# Redesigning a minibinder against a DUF3892 domain-containing protein

The target is a DUF3892 domain-containing protein from Clostridiaceae.

Target sequence: MKITKVRKNADGDITNVITDDGTEMAVNKAVALAKLGRIDSVVVRKNRNGNDVIASSSNSSQENDLDNLPTF

Starting binder sequence: SVETRLKDLREEVLNAPKLATKVRTSREILAILQENATNKALAKLADTFMDVLMDTHAEARAAGEDPGLIEQVADMIQKVVIVGDKPNS

Computed backbone of the complex, before any changes:
Amino acid sequence: MKITKVRKNADGDITNVITDDGTEMAVNKAVALAKLGRIDSVVVRKNRNGNDVIASSSNSSQENDLDNLPTF
Amino acid sequence: SVETRLKDLREEVLNAPKLATKVRTSREILAILQENATNKALAKLADTFMDVLMDTHAEARAAGEDPGLIEQVADMIQKVVIVGDKPNS
């Protein structure tokens, strides 16, 4: 599956995502699926607080970069 | 009750000695959650079941279990996530 939109909090951290099938999920569930290799063009990283988050993989194109996706 | 049945099945997954048994029992749980997708009262049980499956997947990979069964666990995790977060139709 592919992430098409992101929701961010006031600190700029991704809190929710929408996938290409229209499913909205909290980022912790997106992290679980990313650990399983089920989300295209992302990796799991630790943020500044030590929490697992999703980040764009080094192989992602600019159009698939999480920072370039529309917000909702 | 559906909630009691789900709790009993979850315990059966945790206590099962073999991955094949965990997978079979987990499919029954998934079927119940899918049949009850509109019942928001089951959301916490679905999240707990997702956590059990994530642990099962990690342990099975570390133990070098059958890749086909490991993939079935991953498929079930994805389906549980979609059931719990899908909007009502």

All structures and binding effects described here are inferred by computation, and none has been measured.

## 1. M54F and Q78E

Placing M54F and Q78E within the binding region is predicted to disfavor binding. In the starting binder, our first parent sequence, M54 on helix 3 rests against target A32 and L36, while Q78 on helix 4 touches target M1 and L33 and hydrogen-bonds to R38. The variant cannot be placed reliably on the target, so I cannot tell whether the rigid ring or the new charge is responsible.

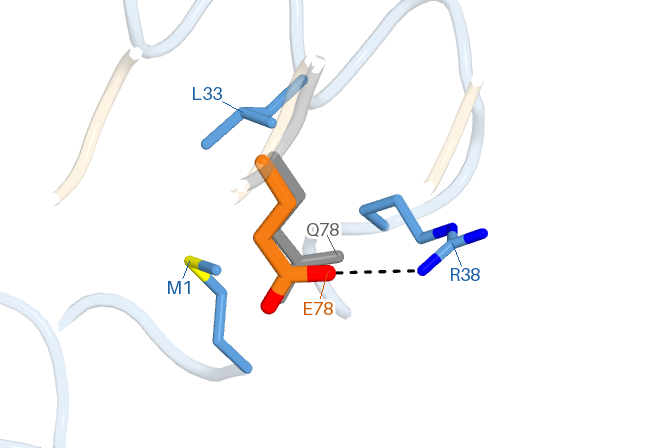
Q78E near target M1, L33 and R38, with the old side chain gray, the new one orange and target residues blue. Throughout, dashed lines are the polar contacts of just the one model drawn; the description keeps to bonds found in a majority of the models.

## 2. D47E and M54F

The way I see the prediction, D47E with M54F is a loss for binding. Binder D47 forms a salt bridge with target K29, and glutamate keeps that charge on a longer arm. Again no dependable binding mode emerges. Both designs share M54F, which makes me suspect that a ring fits poorly where flexible methionine sat, though it is never tested alone.

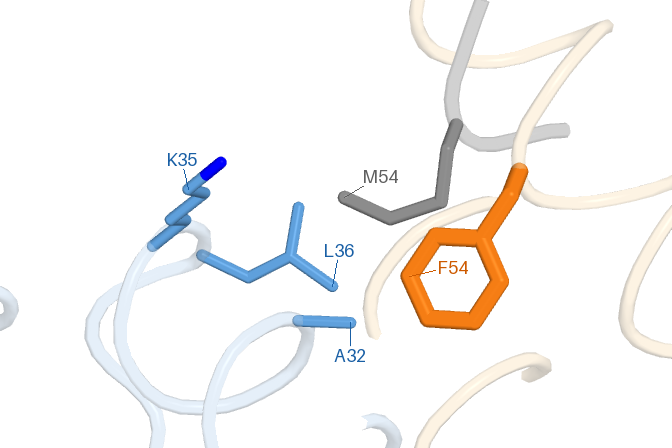
M54F beside target A32, K35 and L36.

## 3. M50F and K79E

Incorporating M50F and K79E is expected to boost affinity. On helix 3, M50 lies against target K29, whereas F50 reaches both K29 and A32. Position 79 makes no lasting contact before or after. Elsewhere, binder M54 leaves target L36, and binder D85 gives up target K29, salt bridge included, to settle against E24. The ring plausibly covers the lysine's hydrocarbon stem and the alanine's methyl better, but K79E may also contribute. This design becomes the parent sequence.

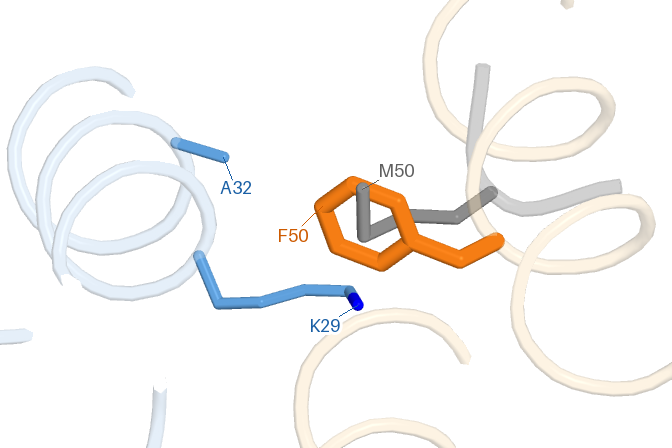
M50F beside target K29 and A32.

## 4. H57F and V81L

With H57F and V81L, modelled affinity for the target falls sharply. F57 on helix 3 meets target L36 as the histidine did. On helix 4, however, V81 nestles among target M25, K29 and L33, and leucine keeps only L33. The binder shifts: D47 loses its salt bridge to target K29, F50 its packing there, and Q78 its contact with target M1. New contacts from binder M54 to target K35 and from D85 to K29 evidently do not compensate. Leucine may be too long for this niche.

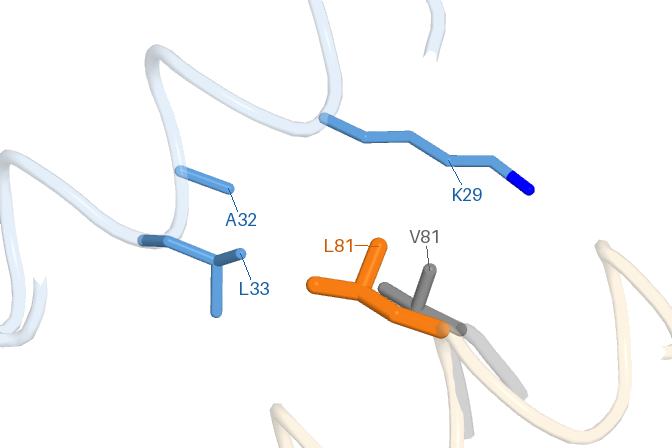
V81L near target K29, A32 and L33, with the old binder superimposed on the new pose.

## 5. Q78D and I82S

On a quick pass, Q78D with I82S seems to hurt predicted binding badly. D78 turns the hydrogen bond with target R38 into a salt bridge but no longer reaches M1. Binder I82 only grazes target D21 and T23, and serine adds a hydrogen bond to D21. These polar pairings look attractive, but I suspect they do not repay the lost packing and the cost of shedding water. Both new residues are also weaker helix formers.

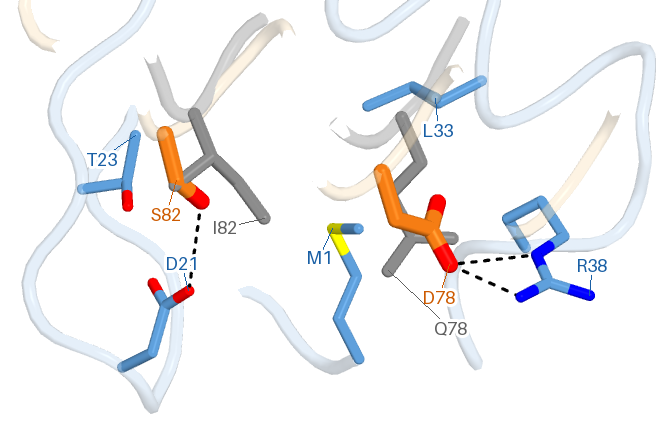
Q78D and I82S among target M1, D21, T23, L33 and R38.

## 6. D75S and I77M

Together, D75S and I77M on helix 4 strongly disfavor binding in the model. D75 forms a salt bridge with target R38, which the short, neutral serine hardly reaches. M77 still lies against target L36, as isoleucine did, but binder M54 loses target A32 and binder V81 loses target L33. The missing charge pair and the looser hydrophobic packing could each account for the decline.

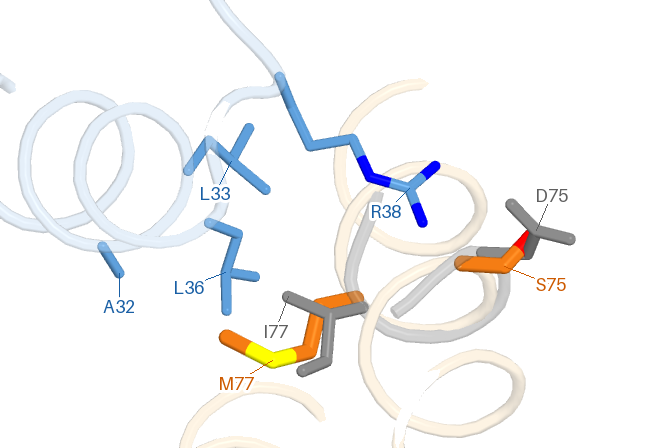
I77M and D75S with target A32, L33, L36 and R38.

## 7. V81N and D85R

I read V81N with D85R as a large loss for computed binding. Asparagine keeps target M25 but lets go of K29 and L33, as one might expect of a polar amide in a greasy niche. Binder D85 lies along target T23 and E24 and hydrogen-bonds to the E24 backbone. Arginine merely skims both residues, forming no salt bridge with the glutamate despite its complementary charge.

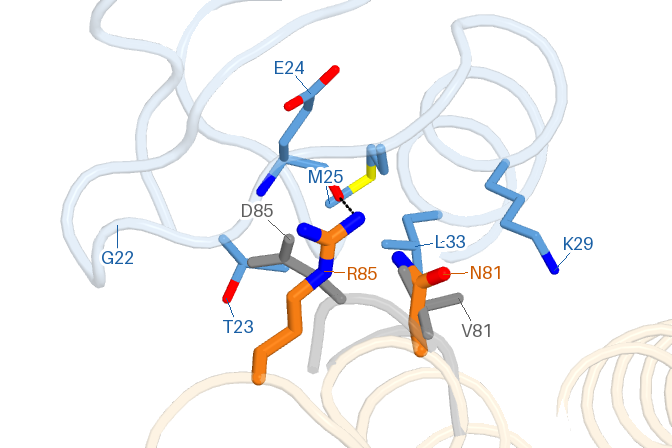
V81N and D85R with target T23, E24, M25, K29 and L33.

## 8. D47N and D85A

Incorporating D47N and D85A is predicted to leave affinity about the same. N47 holds target K29 through a hydrogen bond in place of the salt bridge. A85 loses the backbone hydrogen bond and most of the contact with target T23 and E24, while binder I82 picks up target M1. Neither aspartate appears essential, so the previous loss probably came from N81 or the arginine itself more than from removing D85. The parent sequence stays as it is.

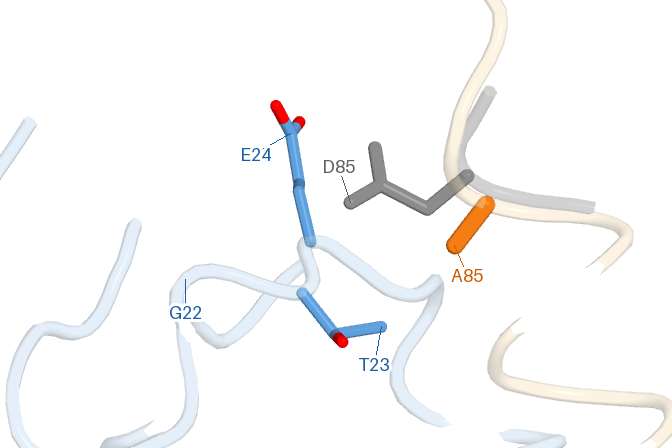
D85A beside target G22, T23 and E24.

## 9. D47L and F50R

The computed affinity of the D47L and F50R variant drops steeply. In the parent sequence both positions engage target K29, D47 through charge and F50 through packing that extends to A32. Leucine cannot pair with the lysine's amino group, and arginine would bring another positive charge close to it. That is only chemical inference, since this design has no trustworthy docked arrangement.

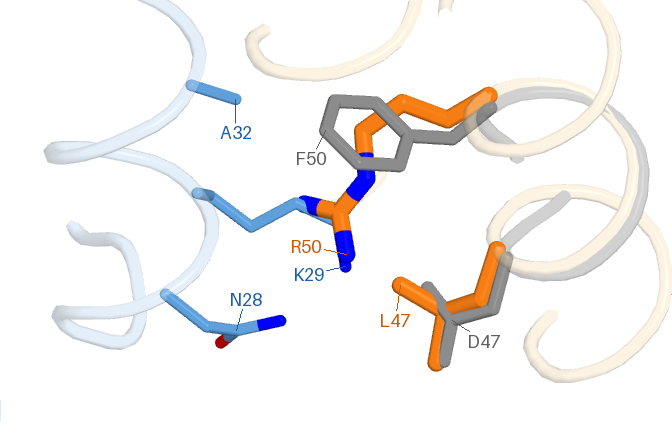
F50R and D47L near target N28, K29 and A32, with the variant superimposed on the parent's pose.

## 10. F50H and I82F

At first glance, F50H with I82F looks very damaging to modelled binding. The more polar H50 leaves target K29 and only brushes A32. F82 gains real packing against target T23 and M25, but binder V81 loses M25, while acquiring a backbone hydrogen bond to target K29. The binder's D47 salt bridge and the contact between Q78 and target M1 also disappear. The added bulk may compete with existing contacts, although F50H could explain much of the loss.

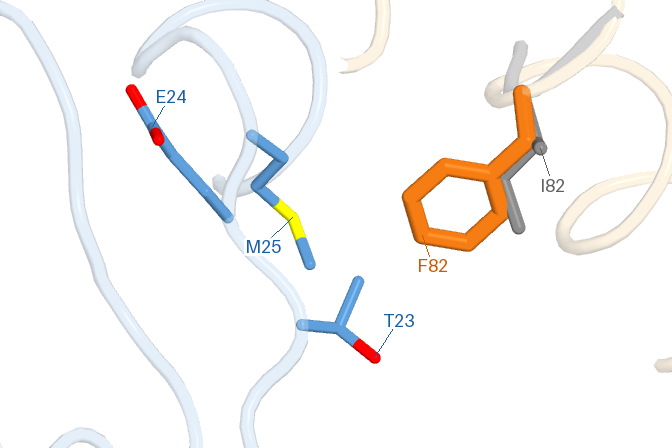
I82F near target T23, E24 and M25, with the old binder superimposed on the new pose.

## 11. E71W and I82H

Introducing E71W and I82H along helix 4 is predicted to disfavor binding heavily. E71, like binder D75, forms a salt bridge with target R38, and tryptophan offers only a glancing touch in return. H82 both contacts and hydrogen-bonds to target T23, while binder D85 loses its packing on target E24. Taken with D75S, this suggests that the arginine is best served by both carboxylates, though neither substitution is isolated.

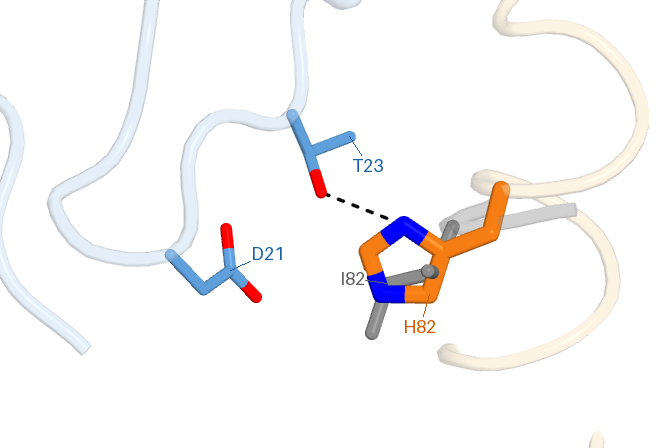
I82H beside target D21 and T23.

## 12. H57S and Q78M

As I see it, H57S with Q78M is a major loss for predicted binding. Serine is too short to cover target L36 the way histidine does. M78 lies against target R38, but lacks glutamine's hydrogen bond to it and no longer touches M1. The design thus gives up both nonpolar coverage and a directional polar contact, and I cannot apportion the cost between them.

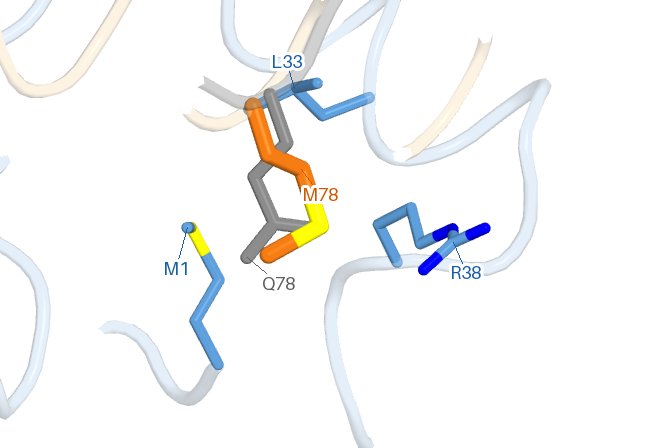
Q78M near target M1, L33 and R38.

## 13. F50Y and I82T

Incorporating F50Y and I82T is expected to reduce affinity. Tyrosine stays on target K29 but loses A32, perhaps because accommodating its hydroxyl moves the ring. T82 makes fuller contact with target T23 than isoleucine did, while binder D85 loses its packing against target E24. The decline is milder than in the designs with histidine or arginine at 50, consistent with a preference for a nonpolar ring.

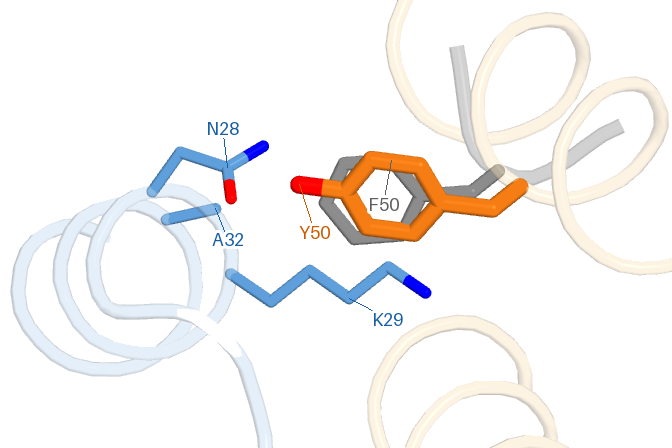
F50Y beside target N28, K29 and A32.

## 14. H57W and A74Y

With H57W and A74Y, predicted affinity decreases greatly. In the parent sequence, H57 leans on target L36, and the small A74 sits just within reach of target R38. Two bulky aromatics could crowd this region and hold the helices off the target, but the model finds no convincing placement from which to confirm a clash.

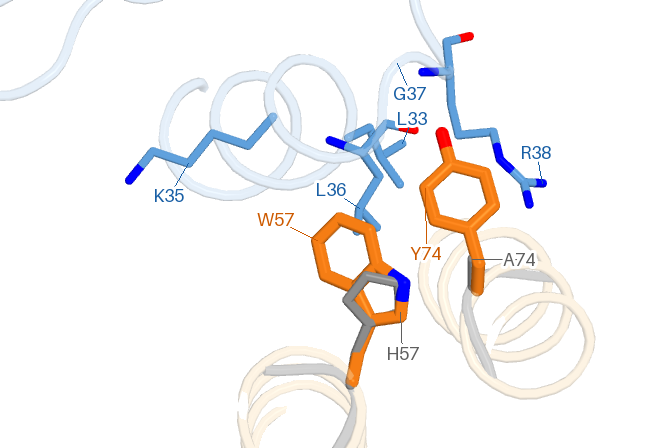
A74Y and H57W near target L33, K35, L36, G37 and R38, with the variant superimposed on the parent's pose.

## 15. T21D and P87L

On a quick pass, T21D with P87L seems to help computed binding a great deal. Neither binder position, 21 on helix 2 or 87 on helix 4, touches the target consistently before or after. The only contact gained is between binder I82 and target M1, and that also appeared in the neutral design 8, so the contacts do not explain the result. Replacing proline may steady the end of helix 4, but T21D could matter too. Both substitutions enter the parent sequence.

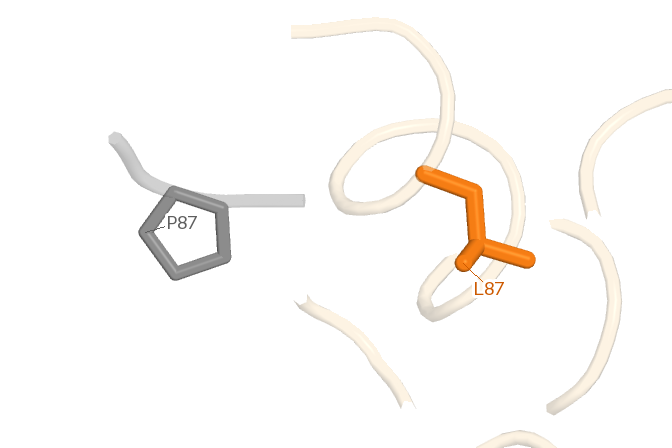
P87L with the old binder superimposed on the new pose and no target residue near enough to draw.

## 16. A74L and D85L

Within the binding region, A74L and D85L strongly disfavor modelled binding. A74 lightly touches target L36 and R38, while D85 keeps its packing and backbone hydrogen bond at target E24 despite their like charges. The variant has no reliable binding geometry to inspect. Because a design with A85 was tolerated and one with Y74 fared badly, I lean toward crowding at 74, without excluding trouble from L85.

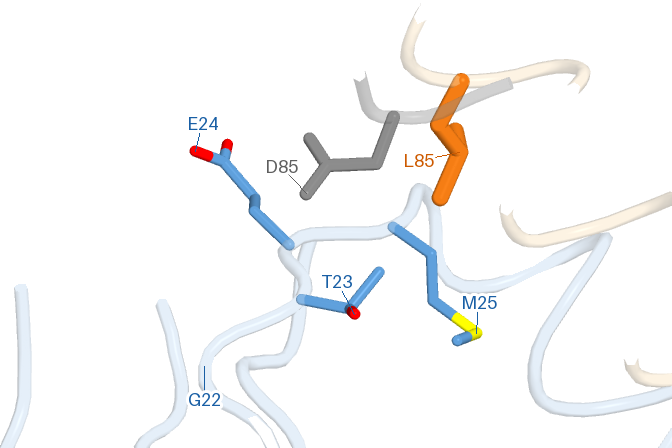
D85L beside target G22, T23, E24 and M25.

## 17. F50H and M54L

To my eye, F50H with M54L is a severe loss for predicted binding. Binder F50 and M54 both bear on target A32, with F50 also covering K29. A more polar ring and a branched replacement for methionine could each spoil that fit, but the complex is too uncertain to show how. Neither substitution is kept.

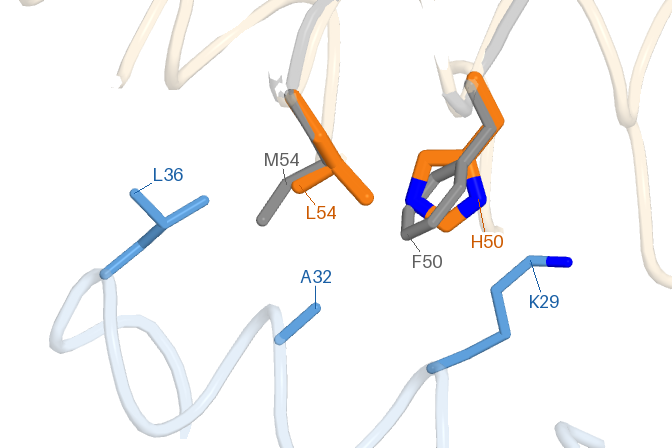
F50H and M54L near target K29, A32 and L36, with the variant superimposed on the parent's pose.

## The final design and what the target wants

The best design is number 15, which carries T21D, M50F, K79E and P87L. It is predicted to bind far better than the starting binder, and its interface is modelled with confidence.

Final binder sequence: SVETRLKDLREEVLNAPKLADKVRTSREILAILQENATNKALAKLADTFFDVLMDTHAEARAAGEDPGLIEQVADMIQEVVIVGDKLNS

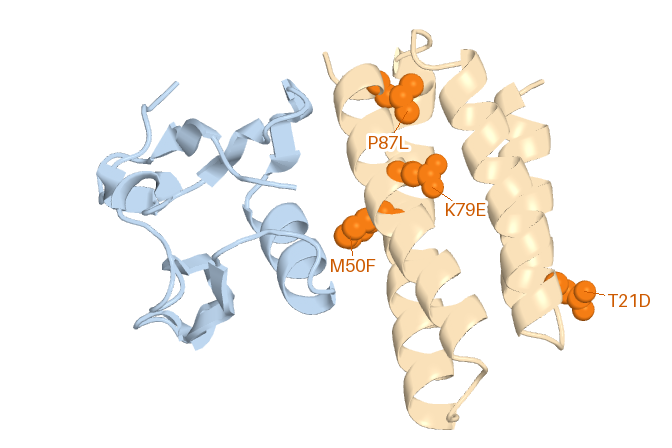
The final complex, with the target pale blue, the binder pale orange and the side chains of T21D, M50F, K79E and P87L as orange spheres.

Since substitutions always came in pairs, preferences at single positions are inferences. The predictions favor close, mostly nonpolar coverage of the target helix: binder F50 over target K29 and A32, flexible M54 on A32, H57 and I77 on L36, and compact V81 among M25, K29 and L33.

Around that patch, they favor polar partners for the target's basic residues. Target R38 takes carboxylates from binder E71 and D75 and a hydrogen bond from Q78, which is also long enough to reach target M1. Target K29 pairs with binder D47, although asparagine there is tolerated alongside alanine at 85. Away from the contacts, binder D21, E79 and L87 are worth keeping, even though their roles are unresolved.

The predictions argue against polar or positive replacements at binder position 50, phenylalanine or leucine at 54, bulk at 74, a longer or polar residue at 81, and replacing any of target R38's polar partners. They also give no reason to chase contacts from position 82 to target D21 or T23, since every design that gained one through a substitution there was predicted to bind worse overall.